How can a binder cover a surface where oily side chains lie among charged ones, next to the exposed backbone of a strand? Nonpolar groups generally gain from burial, while polar groups need new partners when they lose their water. This is the problem posed by ParE, a plasmid stabilization system protein, and the binder here is a nanobody. Every verdict on binding comes from a computed assessment of the interface, and the structures are likewise unmeasured predictions.

The target sequence is MYRISITAQAQAEADAAYAWMYEHISPIFAEKWYQQLFENIETLTRHPNRCPIASESHKFPVEIRELLYGRSKHSKHRILFTVADDVVQILYVRHTARDEEES

The starting nanobody is EVQLQASGGGLVQPGGSLRLSCAASGITVSDSRVSWYRQAPGKQREVVATISKKGTQIYQDSVEGRFTISRDMAKNTVYLQMNSLKPEDTAVYFCNARRADDGGESYWGQGTQVTVSS

The predicted pose of the binder on its target:
């Protein structure tokens, strides 16, 4: 089983998304989204290499994988992470709204 | 009424250790996502460690390998064991509980000061 760490950047991105949803949608929605985000992150304690390599992985000094979860009408969230030894490090938590605008 | 009491802070030299405790009442720690946050002067509050309802641990990368979050269900208490302490760990530490059954309501304890200085 893998241990999980989260970068300050990824945590800040998760908190910013939470704060936006809290203010612009509802506190109940924001809290449910936050819980589901971390439930998905927790699945990475097992078989994190099941997740595909992110398309932008070549832009980083280490191999980056992505986990997709949940979606709004027009976007998905991407959890971007790397695996080193027995640690899964969560690097970013990002909307994929630009991908939906492509369609 | 939900109450969280954080304790165990103090003054310690670099390389030292402290164990923080978050004693809960009105809420069961195993039914909650419990986190330790810290806030240094002039900085935003940040999460340092979380233990999920299932017991899965997540750490901020700056404390991974040095800090350990755990819980004692008999005492309804969550701990943060802090080893290899550094001056940058100096902050007020807070515990937070989020109960899933409660529509995700968040509850905060009072802070406990941790100071790492030679």
């Amino acid at each position: 089983m893998y241990r999980i760490s989260i970068t300050a950047q990824a945590q800040a991105e998760a908190d910013a998304a939470y704060a936006w949803m809290y203010e612009h949608i509802s506190p109940i929605f924001a809290e449910k989204w936050y819980q589901q985000l971390f439930e998905n992150i927790e699945t990475l304690t097992r078989h994190p290499n099941r997740c595909p390599i992110a398309s932008e992985s070549h832009k980083f000094p280490v191999e980056i994988r992505e986990l997709l979860y949940g979606r709004s009408k027009h976007s998905k969230h991407r959890i971007l992470f790397t695996v080193a030894d027995d640690v899964v490090q969560i690097l970013y938590v990002r909307h994929t709204a630009r991908d939906e605008e492509e369609s | 009424e939900v109450q969280l009491q954080a304790s165990g802070g103090g003054l310690v030299q670099p390389g030292g250790s402290l164990r923080l405790s978050c004693a809960a009442s009105g809420i069961t720690v195993s039914d909650s996502r419990v986190s330790w946050y810290r806030q240094a002067p002039g900085k935003q509050r940040e999460v340092v460690a979380t233990i999920s309802k299932k017991g899965t641990q997540i750490y901020q990368d700056s404390v991974e390998g040095r800090f350990t979050i755990s819980r004692d269900m008999a005492k309804n208490t969550v701990y943060l064991q802090m080893n290899s302490l550094k001056p940058e760990d100096t902050a007020v530490y807070f515990c937070n509980a989020r109960r899933a059954d409660d529509g995700g309501e968040s509850y905060w304890g009072q802070g406990t000061q941790v100071t790492v200085s030679s």

Numbering runs sequentially along each chain, with no antibody scheme. At the start, the binder's Y59 in CDR2 and framework D61 form backbone hydrogen bonds with the target's I4 to I6 stretch. Binder I58 lies against target I4, I6 and F38, while R33 in CDR1 and R98 in CDR3 form salt bridges with the target's helical E42 and E31, respectively. Each round alters the running best and is compared with it, and only favored substitutions are carried forward.

What does G104P do in the binder's CDR3? The calculation disfavors it. Glycine only grazes target E31 and Q35, whereas proline rests on target P27, and binder T56 gains a hydrogen bond to target E42. These added contacts do not explain the decline.

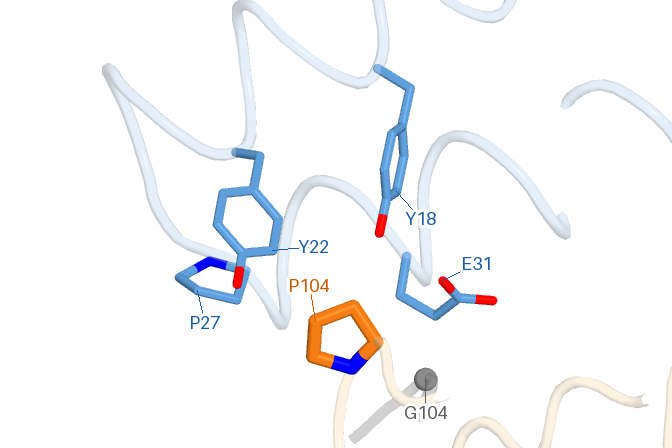
G104P near target Y18, Y22, P27 and E31, with the old binder laid onto the new pose, the old side chain gray, the new one orange and target residues blue. Throughout, dashed lines are the polar contacts of just the one model drawn; the description keeps to bonds found in a majority of the models.

What happens with R33L in CDR1 and S52T in CDR2 together? Predicted affinity rises, and the pair enters the running best. Arginine touches target F38 and pairs with E42, while leucine gives up that salt bridge and spreads across Y34, Q35 and F38. Threonine keeps serine's hydrogen bond to target E42 and also nestles against it. Binder T50 now meets F38, though binder D61 loses its close fit with target I6. Better nonpolar coverage of the helix is a plausible cause, but neither substitution can claim the gain alone.

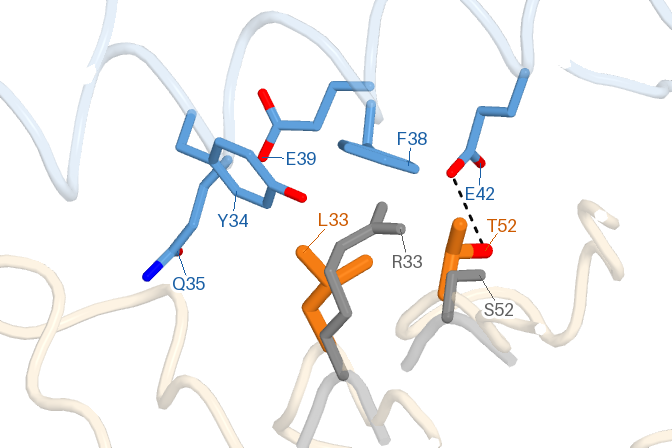
R33L and S52T with target Y34, Q35, F38, E39 and E42.

How does the design respond to L33T in CDR1 with R98T in CDR3? Predicted affinity falls sharply. The model no longer places the binder reliably, so no new contacts can be read. Threonine is probably too short to replace either leucine's cover of target Y34, Q35 and F38 or arginine's reach to E31 and Y34, but this round cannot apportion the loss.

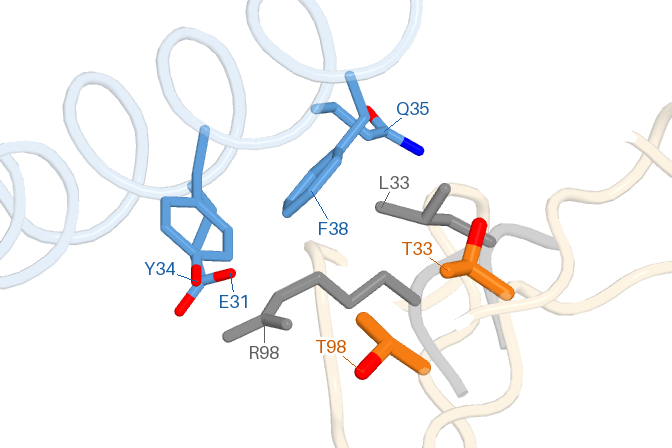
L33T and R98T with target E31, Y34, Q35 and F38.

Does Q57E in CDR2 matter? The calculation rates it about the same. Glutamine and glutamate both just brush target I4, so the added charge seems to have little to interact with.

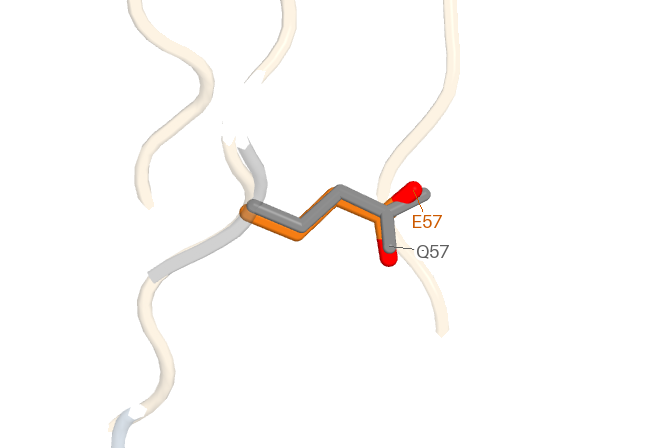
Q57E, with no target residue close enough to be drawn.

What about G104A in CDR3? It is favored by the calculation and joins the running best. Where glycine hardly reaches the target, alanine sets a methyl group against P27 and I28, and binder D61 regains its fit with target I6. A small nonpolar group plausibly suits this oily end of the helix, although contact with P27 was not enough for proline earlier.

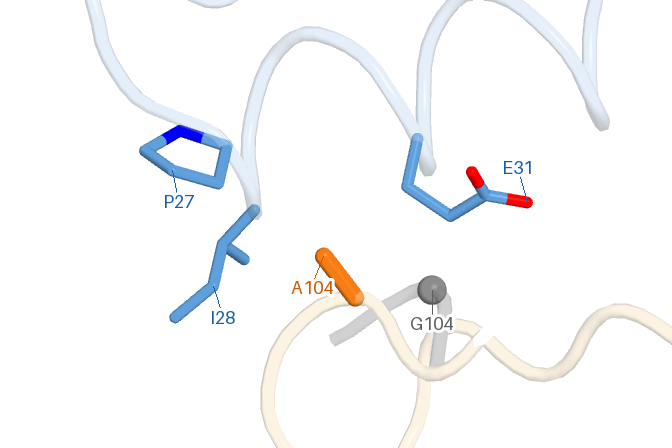
G104A with target P27, I28 and E31, the old binder laid onto the new pose.

How does T52R in CDR2 fare? The calculation strongly disfavors it. Threonine sits against target E42 and hydrogen bonds to it, but with arginine no dependable binding arrangement emerges. A positive charge may look suited to a glutamate, yet this long side chain probably lacks room.

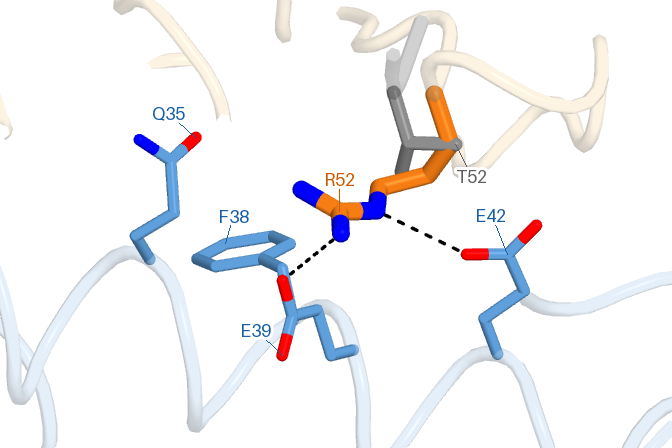
T52R with target Q35, F38, E39 and E42.

What follows from S106T in CDR3? Predicted affinity rises, and the substitution is kept. Neither serine nor threonine touches the target consistently. The only gain is that binder L33 settles against target Q35, a contact that comes and goes between models. Branched threonine might steady the loop, but the contacts leave the cause open.

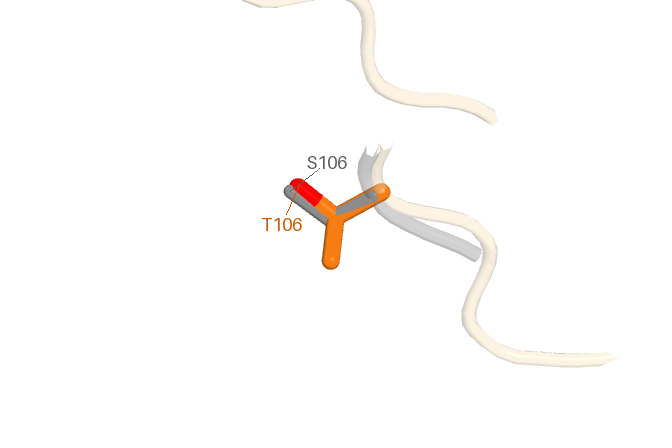
S106T, with no target residue near enough to show.

What does A104P do in CDR3 at this stage? Predicted affinity holds about level, so alanine stays. In the current model alanine meets target P27 and E31, and proline adds I28. Proline was disfavored against glycine in the starting design, yet here it matches alanine, which suggests that its effect depends on the rest of the binder.

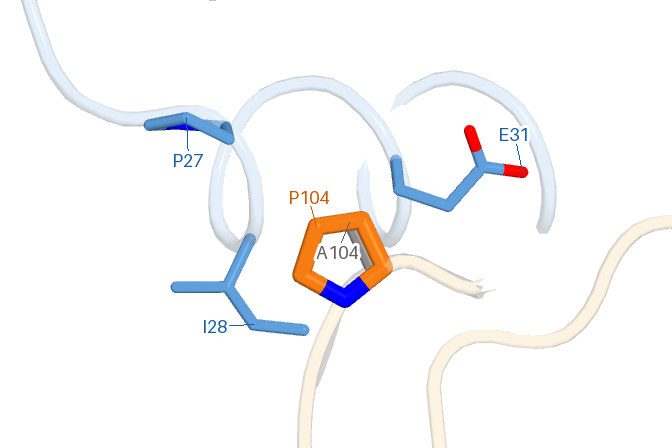
A104P with target P27, I28 and E31.

How do I58M in CDR2 and G103I in CDR3 work together? The calculation sees little difference, and neither is kept. Methionine retains isoleucine's contacts with target I4, I6 and F38 and extends to I41 and E42. Binder residue 103 only skims target I28 in either form, while binder A104 gains contact with it. A wider footprint does not necessarily raise predicted affinity.

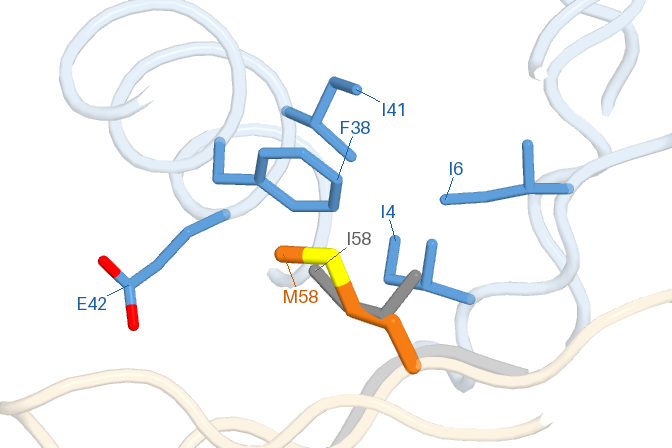
I58M with target I4, I6, F38, I41 and E42.

What is the effect of T52H in CDR2? Predicted affinity falls. Histidine touches target F38, E39 and E42, but it hydrogen bonds to E39 in place of threonine's partner, E42. Taken with the arginine result, this suggests that the position suits a small side chain whose hydroxyl can reach E42.

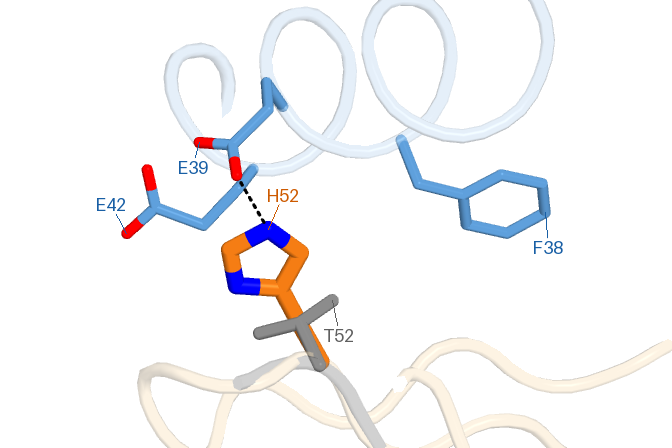
T52H with target F38, E39 and E42.

Where does A100Y in CDR3 lead? It is disfavored by the calculation. Alanine tucks against target E31 and K32, whereas tyrosine leaves them for Q35. The backbone hydrogen bond to target Q35 shifts from binder R98 to R99, and binder L33 loses touch with Q35. The rigid ring seems to disturb how the loop sits on the helix.

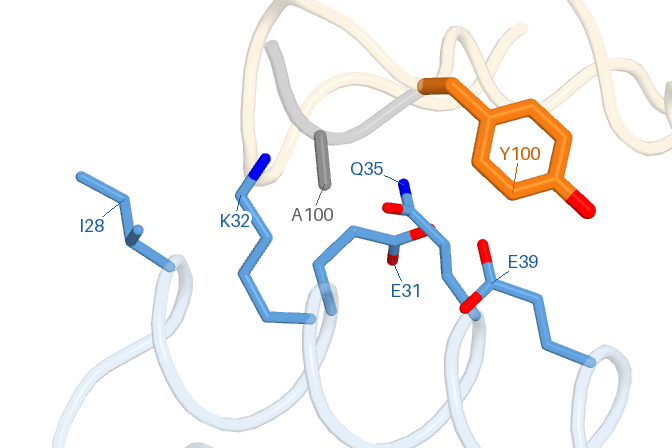
A100Y with target I28, E31, K32, Q35 and E39.

What changes with Y59S in CDR2? Predicted affinity hardly moves. Serine makes the same backbone hydrogen bonds to target I4 and I6 as tyrosine, and binder I58 picks up target I41. Because this pairing uses main-chain atoms, the ring appears dispensable.

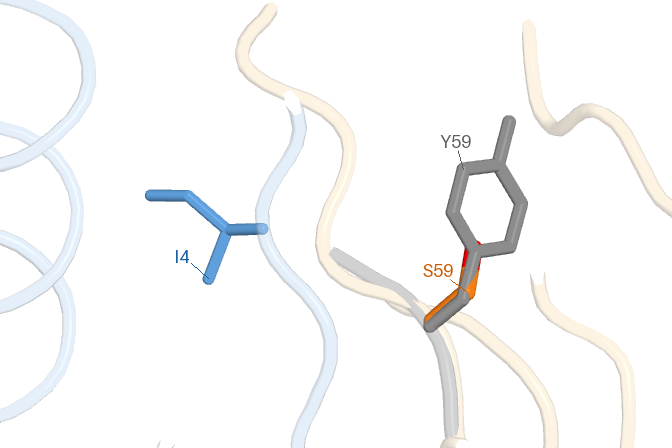
Y59S beside target I4.

And what of Y59T in CDR2 combined with A100L in CDR3? The pair comes out about even with the running best. Threonine preserves the backbone bonds to target I4 and I6. Leucine keeps alanine's contacts with target E31 and K32 and adds I28, while binder L33 loses target Q35 and binder A104 loses target P27. Gains and losses may cancel. Unlike tyrosine, leucine stays on E31 and K32, so size alone seems not to decide what fits at position 100.

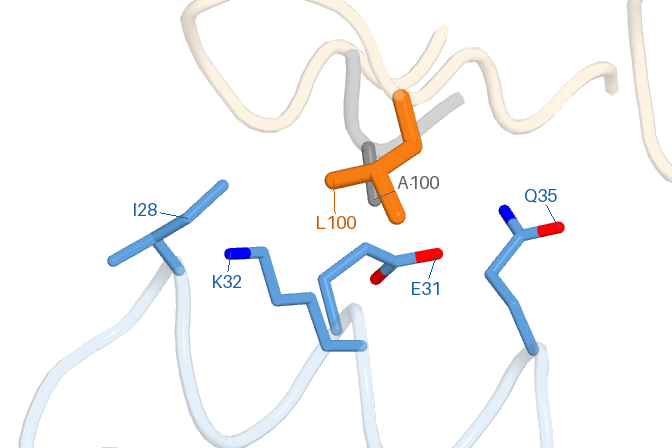
A100L with target I28, E31, K32 and Q35.

What does L33S do in CDR1? Predicted affinity drops steeply. Leucine covers target Y34, Q35 and F38, but serine makes no lasting contact. Binder T50 also loses F38, and binder R98 loses its close fit with target E31 and its backbone bond to Q35, although binder A104 gains target I28. Leucine's nonpolar bulk apparently supports the surrounding interface as well.

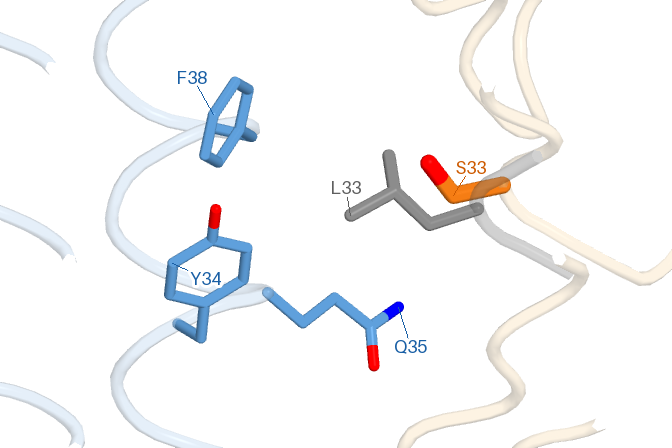
L33S with target Y34, Q35 and F38.

How does G103I in CDR3 behave on its own? The calculation is indifferent to it. Like glycine, isoleucine remains at the fringe of target I28, while binder A104 again gains that contact. An oily side chain seems to add little when it is not buried.

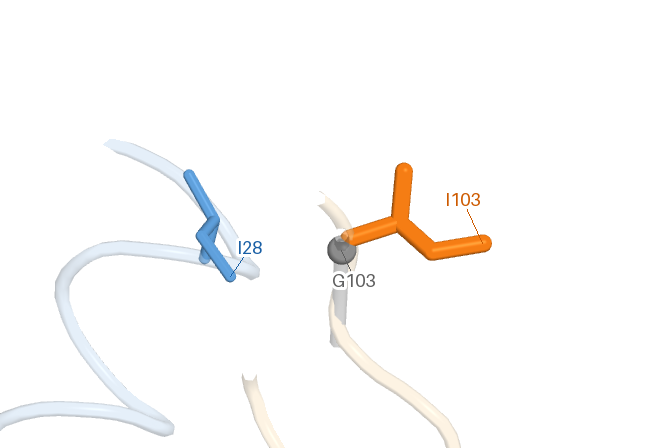
G103I beside target I28.

How does L33I in CDR1 compare? The calculation disfavors it. Isoleucine keeps target Q35 and F38 but misses Y34, and a new hydrogen bond from binder R98 to target Y18 does not make up the difference. The two residues are isomers, so shape probably matters: leucine branches farther from the backbone and spans the whole patch.

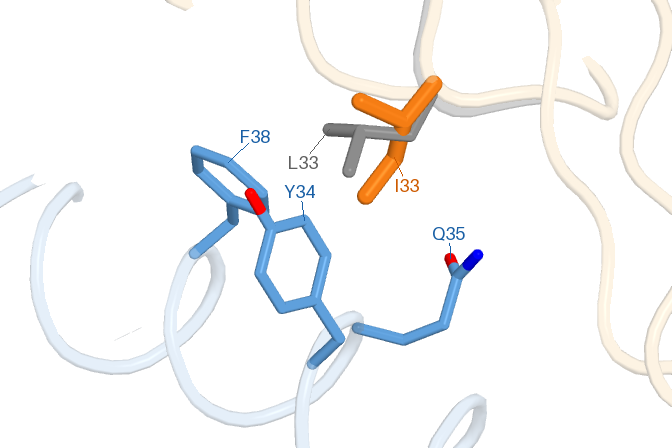
L33I with target Y34, Q35 and F38.

What comes of K54R in CDR2? Predicted affinity is essentially unchanged. Lysine leans on target E42, while arginine only grazes it. Neither forms a salt bridge there, which suggests that this contact is peripheral.

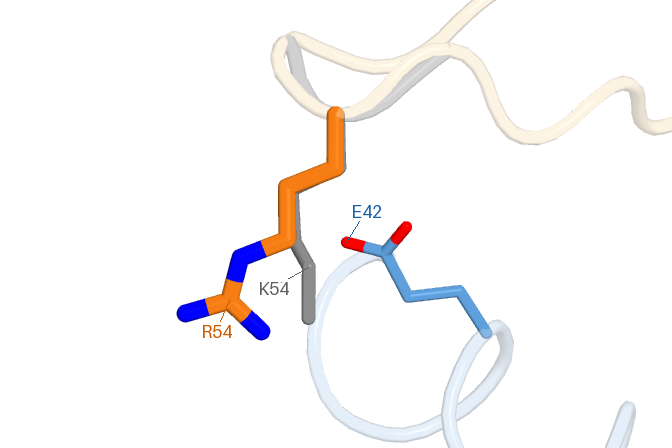
K54R beside target E42.

What happens with R98Y in CDR3? Predicted affinity falls a long way. Arginine lies along target E31 and Y34, forms a salt bridge with E31 and bonds through the backbone to Q35. With tyrosine, the binder is modelled in a different pose, and the ring meets target E13 and A16 instead. Arginine's reach and positive charge probably help anchor the original arrangement.

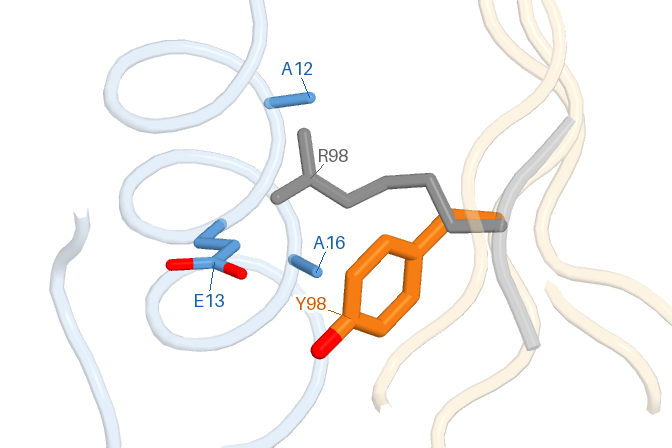
R98Y with target A12, E13 and A16, the old binder laid onto the new pose.

The best design overall carries R33L, S52T, G104A and S106T. The calculation favors it by a large margin over the start and models its interface with confidence.

Its sequence is EVQLQASGGGLVQPGGSLRLSCAASGITVSDSLVSWYRQAPGKQREVVATITKKGTQIYQDSVEGRFTISRDMAKNTVYLQMNSLKPEDTAVYFCNARRADDGAETYWGQGTQVTVSS

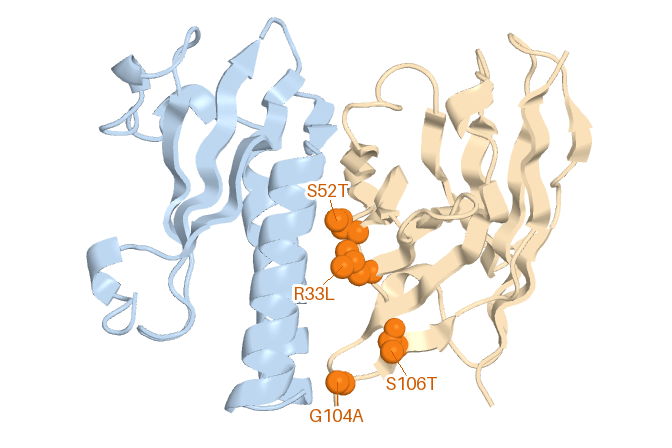
The whole final complex, with the target pale blue, the binder pale orange and the side chains that differ from the start as orange spheres.

What, then, does ParE want from a binder? Along the helix, the predictions favor leucine at binder position 33 to cover target Y34, Q35 and F38, arginine at 98 to pair with target E31, and a small hydroxyl side chain such as threonine at 52 to bond with target E42. They also favor alanine over glycine at 104, near target P27, and threonine at 106 for reasons the contacts do not reveal.

Along the strand, the models retain backbone pairing from binder 59 and 61 to the target's I4 to I6 stretch, with a nonpolar residue at binder 58 bridging I4, I6 and F38. Binder V47 against target Q11 and the salt bridge from binder E64 to target R3 persist but are untested. Positions 54, 57, 59 and 103 tolerate the substitutions tried, without predicted gain. The predictions argue against a short polar residue or isoleucine at 33, bulky residues at 52, tyrosine at 100, and giving up the arginine at 98.